The target is a bacterial regulatory protein of the MerR helix-turn-helix family. The site is a largely helical surface that combines acidic and polar side chains, a short loop and a hydrophobic patch.

Target sequence: MQAELYELTEVAQQLGVSPEVVKRFIRMGLVFPAQKHNYKFTRYGVRRLQMILDLYEKSYPMERIEAILNH

The starting binder is an antibody Fv: VH: QVKLVESGGGVVQPGRSLRLSCEASGFIFRRNRMHWVRQAPGKGLEWVAVIHVFESEKYYADSVKGRFTISRDNSKNTVFMQMDSLRAEDTAVYYCHRLKLLRNSAEDYWGQGTLVTVSS VL: DIQMTQSPSTLSASVGDRVTITCRASQSVRKFLAWYQQKAGKAPKLLIYKASNLYSGVPSRFSGSGSETDFTLTISSLQPDDVATYYCQQNGNSPDTFGQGTKVEIK

Folding the sequences together gives this model.
């Protein structure tokens, strides 16, 4: 398991959002960190976060976003 | 290539307003947060404001909070700063700034700056 | 807000000297610390990101070290082209505060 994990601040910087937005997505169940206690993410988790942002920009409602990502 | 071009600076009296613009190209603007950084003549750099990917996520330096408003228009690849109730201490060159930190690299870009002079 | 304190404010050294500039944060910024170079009349240029990573196109005589609260920019052999003002900036927590700057001159 090579898991080059991303730190929360690194993820927020890369995505152009605050760390609080990332934490909100976790609380909403839209993404799950690889290490919850210090908010570490896999590359897959980072890609999922980007997909959430792209769909939100297109005005998809959150329940539809969850369905798209989990299908 | 990435390009940031500021405009809207000028000379105004205290208490008046100005609106700065920064037009961006060469990257996916809507996926990037944008910053304003200013520098008073002969002084150091001062971070002023940021607008994130979500337009409602905005943060300001205490020195400008309540007087300056950052905004963006993604259809025009432009970030704005509305500066109200200007004071002499707001006199500075205002830079549009983009820093993106990636896993193993960074992308750092500055505009040329636009001068704002607030004097009686 | 996180205060960034640079030392020294002004530094005068000879060509070829090793130059060290320090930056101290009032709270941990982990590794999210950048160093900028600014020459008179120009926009700043990034030298170092994430405390120790050399930005593309920056000469290898520049290096950065540190984490949490204490950071150092080192110029291993000062060149005439290095005459500039240097700023640290934390970018782990908005507001993304700058240090007050260090002016480097040649004797």
């Amino acid at each position: 398991m090579q898991a080059e994990l991303y730190e929360l601040t690194e993820v927020a910087q890369q995505l152009g959002v605050s760390p609080e937005v990332v934490k909100r997505f976790i609380r909403m169940g839209l993404v799950f960190p690889a290490q919850k206690h210090n908010y570490k993410f896999t590359r897959y988790g980072v890609r999922r976060l980007q997909m959430i942002l792209d769909l939100y920009e297109k005005s998809y409602p959150m329940e539809r976003i969850e369905a798209i990502l989990n299908h | 290539q990435v390009k940031l071009v500021e405009s809207g600076g000028g000379v105004v009296q205290p208490g008046r307003s100005l609106r700065l613009s920064c037009e961006a190209s060469g990257f996916i603007f809507r996926r990037n947060r944008m910053h304003w950084v200013r520098q008073a003549p002969g002084k150091g750099l001062e971070w002023v404001a940021v607008i994130h990917v979500f337009e409602s996520e905005k943060y300001y330096a205490d020195s400008v909070k309540g007087r300056f408003t950052i905004s963006r228009d993604n259809s025009k690849n432009t970030v704005f700063m509305q500066m109200d109730s200007l004071r002499a201490e707001d006199t500075a060159v205002y830079y549009c700034h983009r820093l993106k930190l990636l896993r193993n690299s960074a992308e750092d870009y500055w505009g040329q700056g636009t001068l704002v002079t607030v004097s009686s | 807000d996180i205060q960034m304190t640079q030392s020294p404010s002004t530094l005068s050294a000879s060509v070829g000297d090793r130059v060290t500039i320090t930056c101290r944060a009032s709270q941990s910024v982990r590794k999210f610390l950048a160093w900028y170079q600014q020459k008179a009349g120009k926009a700043p240029k990034l030298l170092i990101y994430k405390a120790s990573n050399l930005y593309s196109g920056v000469p290898s005589r520049f290096s950065g070290s540190g984490s949490e609260t204490d950071f150092t920019l080192t110029i291993s052999s000062l060149q005439p082209d290095d005459v500039a003002t240097y700023y640290c900036q934390q970018n782990g927590n908005s507001p993304d505060t700058f240090g007050q700057g260090t002016k480097v001159e040649i004797k």

Every structure and outcome here comes from computation, with no binding measured in the laboratory. Residues are numbered sequentially along each chain, not by an antibody scheme.

In the starting model, heavy-chain CDR-H2 lies along the target loop from G16 to S18 and places F54 on the hydrophobic patch. CDR-H1 arginines pair with target D54 and E57, while CDR-H3 and the light chain cover the target from E4 to Q14. Each variant is built on the best design so far, called the baseline, and compared with it.

Predicted affinity class for heavy-chain H52N+E57V+Y59T: severely compromised. In the baseline, heavy-chain H52 hydrogen-bonds to the backbone of target G16 and S18, heavy-chain E57 bonds to target S18 and rests against V21, and heavy-chain Y59 only grazes S18. The variant cannot be placed on the target with confidence. Lost hydrogen bonds to the loop may be responsible, but no single swap can be blamed, and the starting design stays.

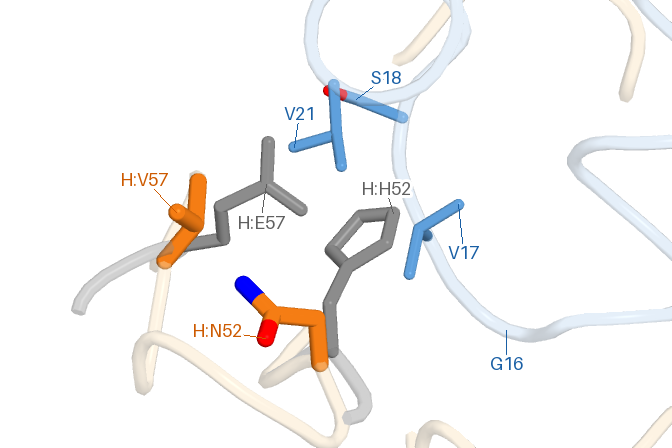
Heavy-chain H52N+E57V laid onto the earlier design's pose, with old side chains in gray, new ones in orange and target G16, V17, S18 and V21 in blue. Dashes in these pictures mark polar contacts in a single prediction; the text goes by what most predictions agree on, which may be fewer bonds.

Applied to the baseline, heavy-chain H52L+E57G+K100L is predicted to strongly disfavor binding. The same two loop-binding side chains are replaced, along with heavy-chain K100, which only brushes target Q14. Again no reliable pose emerges, and the swaps are dropped. Glycine cannot reproduce the bonds from heavy-chain E57 to target S18, which is one possible cause.

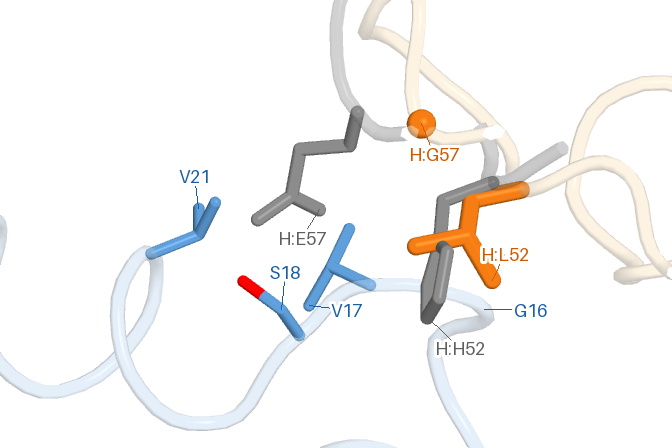
Heavy-chain H52L+E57G beside target G16, V17, S18 and V21.

The light-chain G92Y variant gains predicted affinity. Glycine at this CDR-L3 position hardly reaches target T9, whereas tyrosine lies against it. The ring probably covers surface that glycine leaves exposed, adding contact without sacrificing an existing side chain. This variant becomes the baseline.

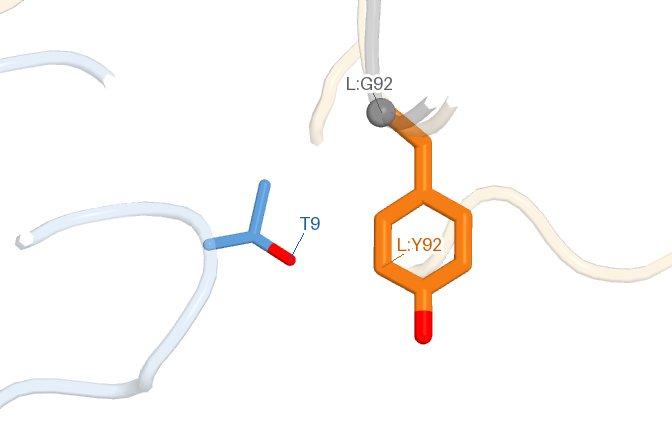
Light-chain G92Y beside target T9.

The heavy-chain V53Y+E57K+Y59N mutant is expected to bind less avidly than the baseline. Heavy-chain V53 shares a backbone hydrogen bond with target G16, which the bulkier tyrosine only skims. Heavy-chain E57K trades bonds to target S18 for a positive charge near target R24, and heavy-chain N59 finds no lasting partner. Heavy-chain R33 also loses its bonds to the target backbone, although heavy-chain E55 gains a salt bridge to target R24. A looser hold on the loop and charge repulsion could both contribute, and the set is discarded.

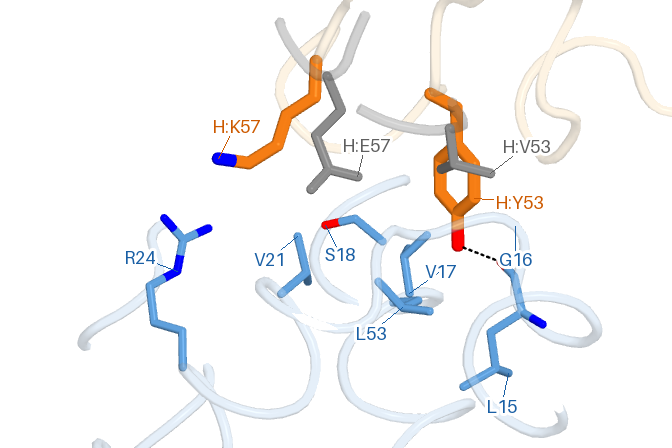
Heavy-chain V53Y+E57K with target residues including G16, S18, V21 and R24.

Computed affinity class for heavy-chain E55G: essentially unaltered. Neither residue at this CDR-H2 position holds a steady target contact in this comparison. Elsewhere, heavy-chain R31 gains contact with target Q50 while heavy-chain F54 loses contact with target V17. With no clear benefit, the glutamate stays.

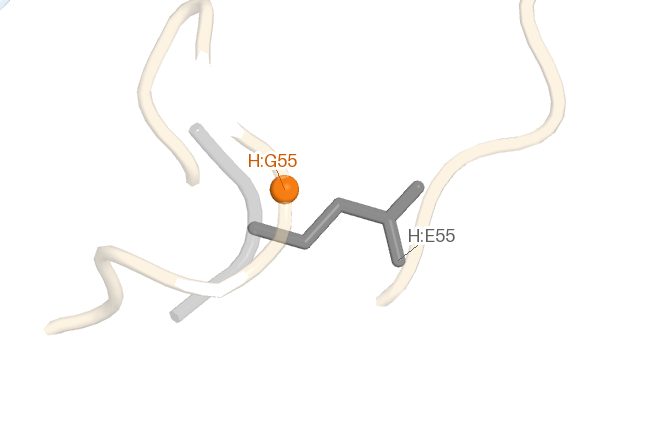
Heavy-chain E55G, with no target residue near enough to draw.

Applied to the baseline, heavy-chain H52L favors binding in the prediction. Leucine keeps the histidine's contacts with target V17 and S18 but gives up its hydrogen bond to the S18 backbone, and heavy-chain R33 loses contact with target G16. These changes do not explain the gain, though a nonpolar side chain may be easier to bury beside V17. The swap is carried forward. It also belonged to an earlier, unfavorable triple, which shows how little a combined result says about each member.

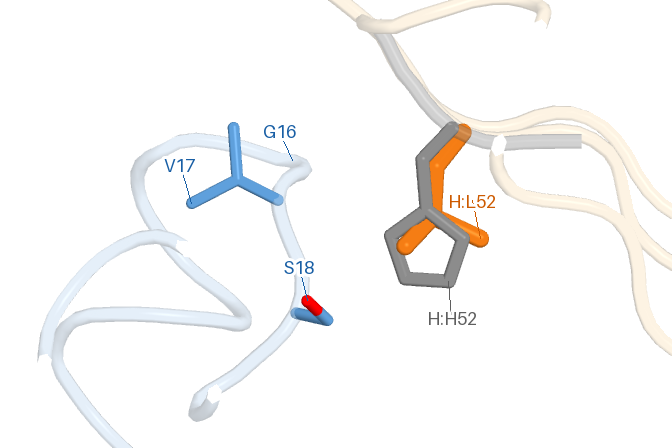
Heavy-chain H52L beside target G16, V17 and S18.

The heavy-chain F54D variant loses a great deal of predicted affinity. The CDR-H2 phenylalanine nestles among target V17, V21, F25, L53 and Y56, and with aspartate there is no dependable pose. The likely reason is that a short, charged side chain leaves this hydrophobic patch unfilled and is costly to strip of water. F54 is retained.

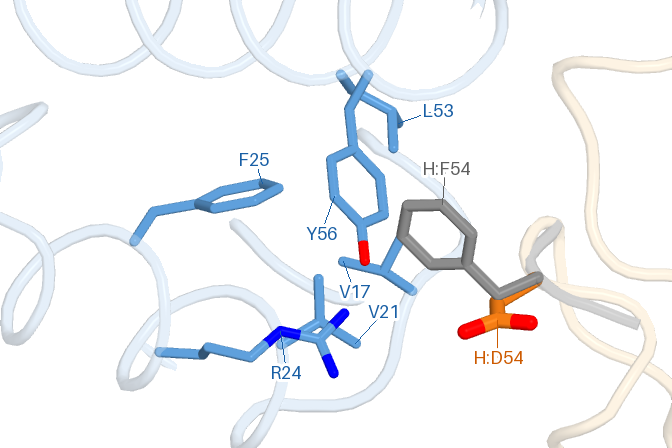
Heavy-chain F54D among target V17, V21, R24, F25, L53 and Y56.

The light-chain N91H mutant is expected to bind much as the baseline does. Both residues hydrogen-bond to target Q13 through the CDR-L3 backbone, and histidine adds a side-chain bond to the same glutamine. A new hydrogen bond often just replaces one with water, which may be why it brings no advantage here. Asparagine stays.

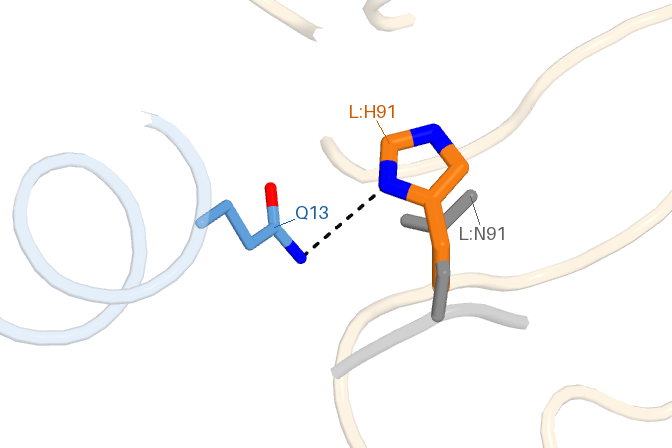
Light-chain N91H beside target Q13.

Modelled affinity class for heavy-chain L52F: about unaltered. Phenylalanine sits against target V17 and S18 as leucine does, while heavy-chain R33 and K100 pick up contacts with target Q13 and Q14, respectively. The position seems to accept either nonpolar side chain without rewarding extra bulk, and leucine remains.

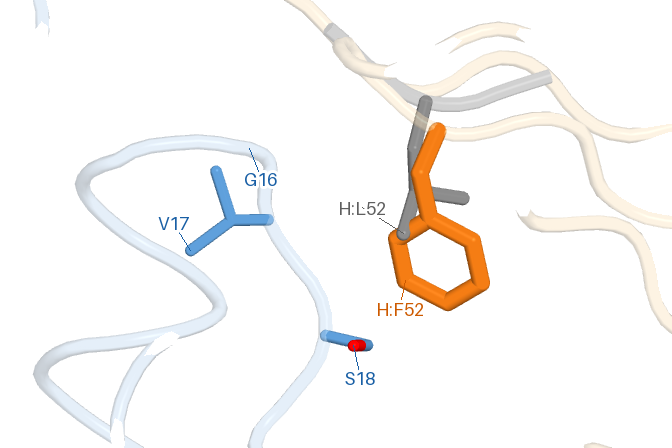
Heavy-chain L52F beside target G16, V17 and S18.

Applied to the baseline, heavy-chain R33L+F54L+L102Q is predicted to disfavor binding. In CDR-H1, R33L exchanges hydrogen bonds to the backbone of target A12 and V17 for contact with G16. Heavy-chain L54 still meets target V21, L53 and Y56 and adds target E57, but no longer reaches V17 or F25. In CDR-H3, Q102 keeps the contact with target Q14. Poorer filling of the patch and the lost bonds are both plausible causes, and none of the swaps is kept.

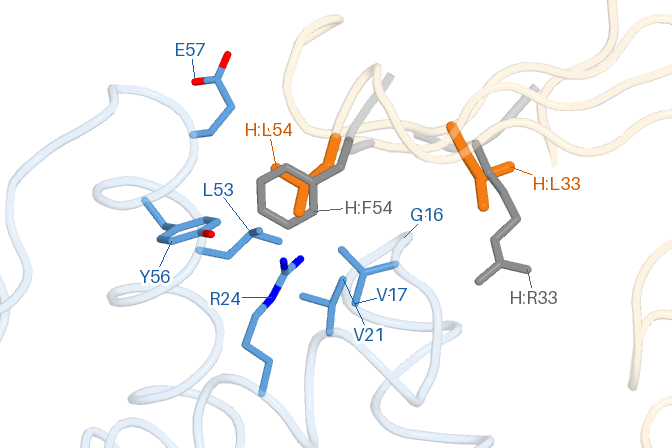
Heavy-chain R33L+F54L with target residues including G16, V17, V21, L53 and Y56.

The light-chain F32W variant roughly keeps its predicted affinity. Tryptophan preserves this CDR-L1 position's contacts with target T9, E10 and Q13 and extends to E7, but light-chain K50 loses its salt bridge to target E10. The two changes may offset each other, and the baseline stands.

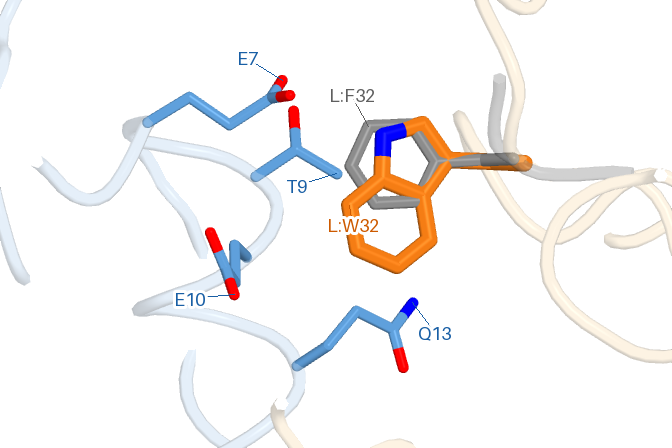
Light-chain F32W beside target E7, T9, E10 and Q13.

The light-chain R30G mutant should, by prediction, bind about as well as the baseline. This CDR-L1 arginine forms a salt bridge with target E7 but also lies near the like charge of target K40. Glycine has no steady contact, so an attraction and a repulsion disappear together and perhaps cancel. The arginine stays.

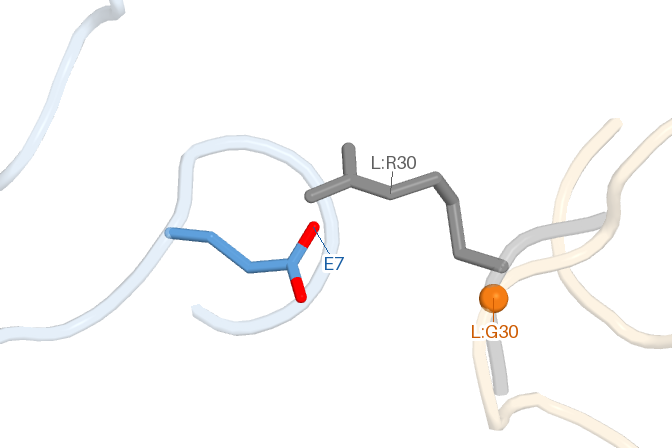
Light-chain R30G beside target E7.

Predicted affinity class for heavy-chain F54E + light-chain F32Y+Y92G: severely compromised. Heavy-chain E54 gives up the hydrophobic patch for a salt bridge with target R24. Light-chain Y32 hydrogen-bonds to target E7 and keeps contact with T9, though not E10 or Q13, while light-chain G92 only skims target T9 and Q13. The loss fits the earlier single swaps at heavy-chain 54 and light-chain 92, but their shares cannot be separated here. The set is discarded.

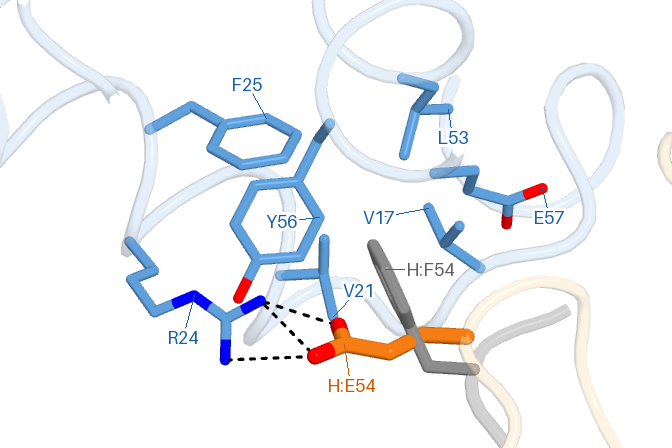
Heavy-chain F54E with target residues including V21, R24, F25, L53 and Y56.

Applied to the baseline, heavy-chain R30S+R33K + light-chain F32Y is computed to favor binding. Heavy-chain S30 replaces a salt bridge to target E57 with a hydrogen bond, and heavy-chain K33 bonds to target Q13 instead of the A12 and V17 backbone. Light-chain Y32 again bonds to target E7 and rests on T9. Elsewhere, light-chain R30 is no longer close to target K40, light-chain K50 loses its bridge to target E10, and heavy-chain R31 gains contact with target Q50. The rearranged polar contacts may fit better as a group, and all three swaps enter the baseline with the credit shared.

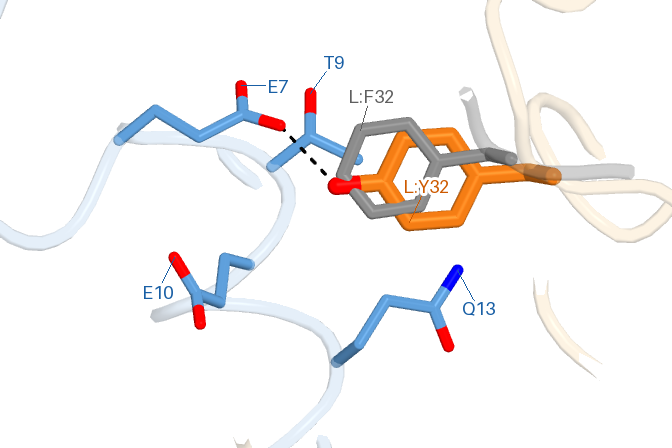
Light-chain F32Y beside target E7, T9, E10 and Q13.

The light-chain R30N variant keeps about the same modelled affinity. The salt bridge to target E7 dwindles to a glancing contact. That bridge apparently contributes little, as is common for charge pairs open to water. The swap is not adopted.

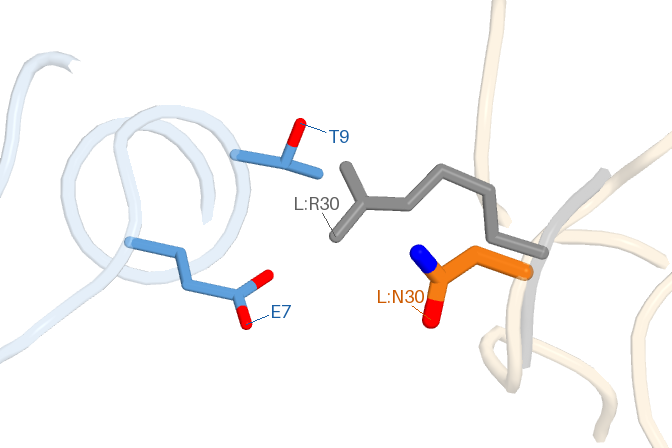
Light-chain R30N beside target E7 and T9.

The light-chain R30D mutant is expected to bind about as avidly as the baseline. Aspartate loses the salt bridge to target E7 and makes no stable contact of its own. Hydrogen bonds from light-chain Y32 to target E7 and from heavy-chain S30 to target E57 also vanish. The contacts do not explain why this costs so little, but the position evidently tolerates even a reversed charge. The baseline is unchanged.

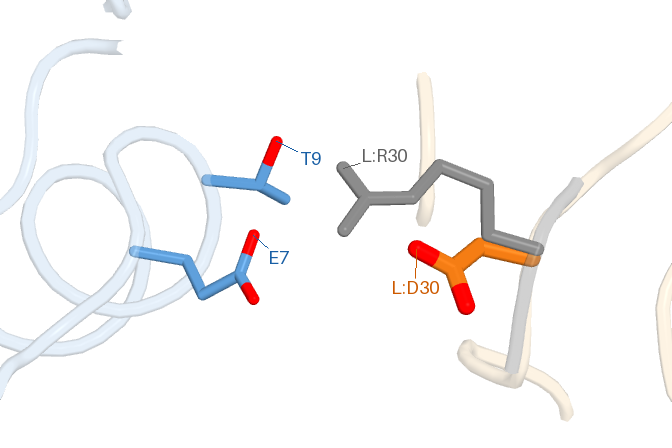
Light-chain R30D beside target E7 and T9.

Predicted affinity class for heavy-chain S56G: improved. Neither serine nor glycine holds a steady target contact, so the effect is probably indirect. Heavy-chain K33, V53 and F54 gain contacts with target G16, L53 and M62, respectively, while heavy-chain S30 loses its hydrogen bond to target E57 and heavy-chain E57 loses its bond to the target S18 backbone. Glycine permits backbone angles that strain other residues and may let CDR-H2 settle more closely onto the patch. This variant becomes the baseline.

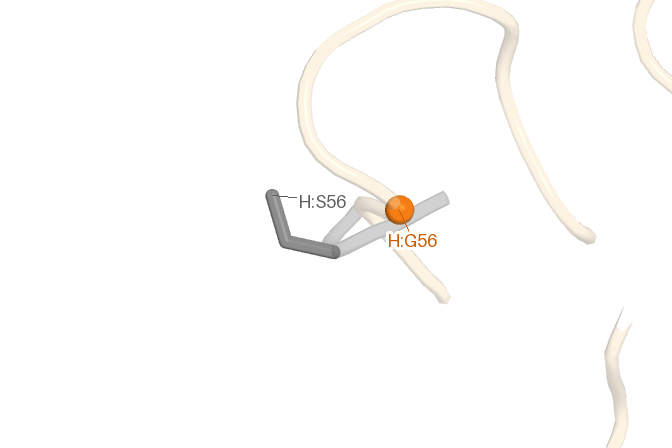
Heavy-chain S56G, with no target residue near enough to draw.

Applied to the baseline, heavy-chain L52V+F54M + light-chain Y32A is predicted to strongly disfavor binding. Beforehand, heavy-chain L52 lines the target loop, heavy-chain F54 fills the patch, and light-chain Y32 engages target E7, T9 and the E10 backbone. The variant yields no trustworthy pose, so its contacts cannot be read. Shortening one side chain and removing two rings may weaken several parts of the interface at once, and the swaps are rejected.

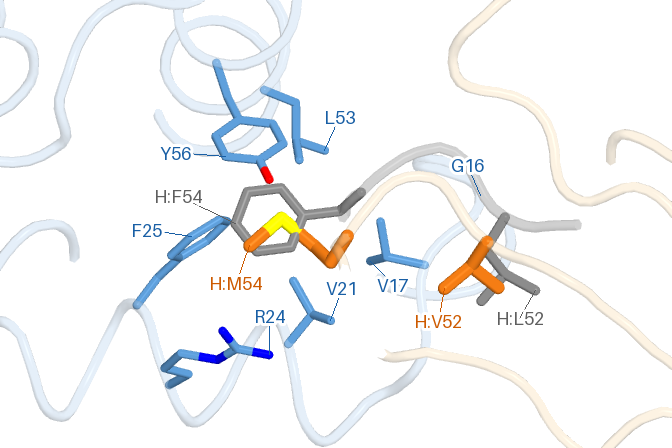
Heavy-chain L52V+F54M with target residues including G16, V17, V21, F25, L53 and Y56.

The best design overall carries heavy-chain R30S+R33K+H52L+S56G and light-chain F32Y+G92Y. It is predicted to bind far better than the start, and its interface is modelled with confidence.

Final sequence: VH: QVKLVESGGGVVQPGRSLRLSCEASGFIFSRNKMHWVRQAPGKGLEWVAVILVFEGEKYYADSVKGRFTISRDNSKNTVFMQMDSLRAEDTAVYYCHRLKLLRNSAEDYWGQGTLVTVSS VL: DIQMTQSPSTLSASVGDRVTITCRASQSVRKYLAWYQQKAGKAPKLLIYKASNLYSGVPSRFSGSGSETDFTLTISSLQPDDVATYYCQQNYNSPDTFGQGTKVEIK

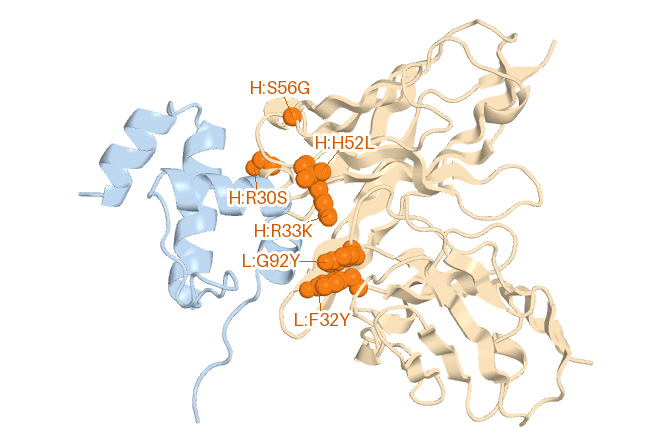
The whole final complex, with the target in pale blue, the binder in pale orange and side chains that differ from the start as orange spheres.

Against this target, the predictions favor a binder anchored by CDR-H2. Heavy-chain 54 is best left as phenylalanine, against target V21, F25, L53, Y56 and M62. Every variant replacing it fares worse, although only aspartate is tested alone. Along the target loop, the favored arrangement has leucine or phenylalanine at heavy-chain 52, heavy-chain V53 bonded backbone to backbone with target G16, and heavy-chain E57 bonded to target S18, with glycine at heavy-chain 56. Support for keeping V53 and E57 comes only from combined swaps.

On the polar part of the site, the predictions favor tyrosine at light-chain 92 against target T9 and an aromatic ring at light-chain 32, where tyrosine succeeds in company with heavy-chain S30 and K33. Heavy-chain R31 and R103 form salt bridges with target D54 and E10, though neither is tested. Light-chain 30 accepts varied chemistry, and the swaps at light-chain 91 and heavy-chain 55 make little difference. The changes to avoid are an acidic side chain in the hydrophobic patch, combinations that strip away aromatic contacts or hydrogen bonds to the loop, and probably a positive charge beside target R24.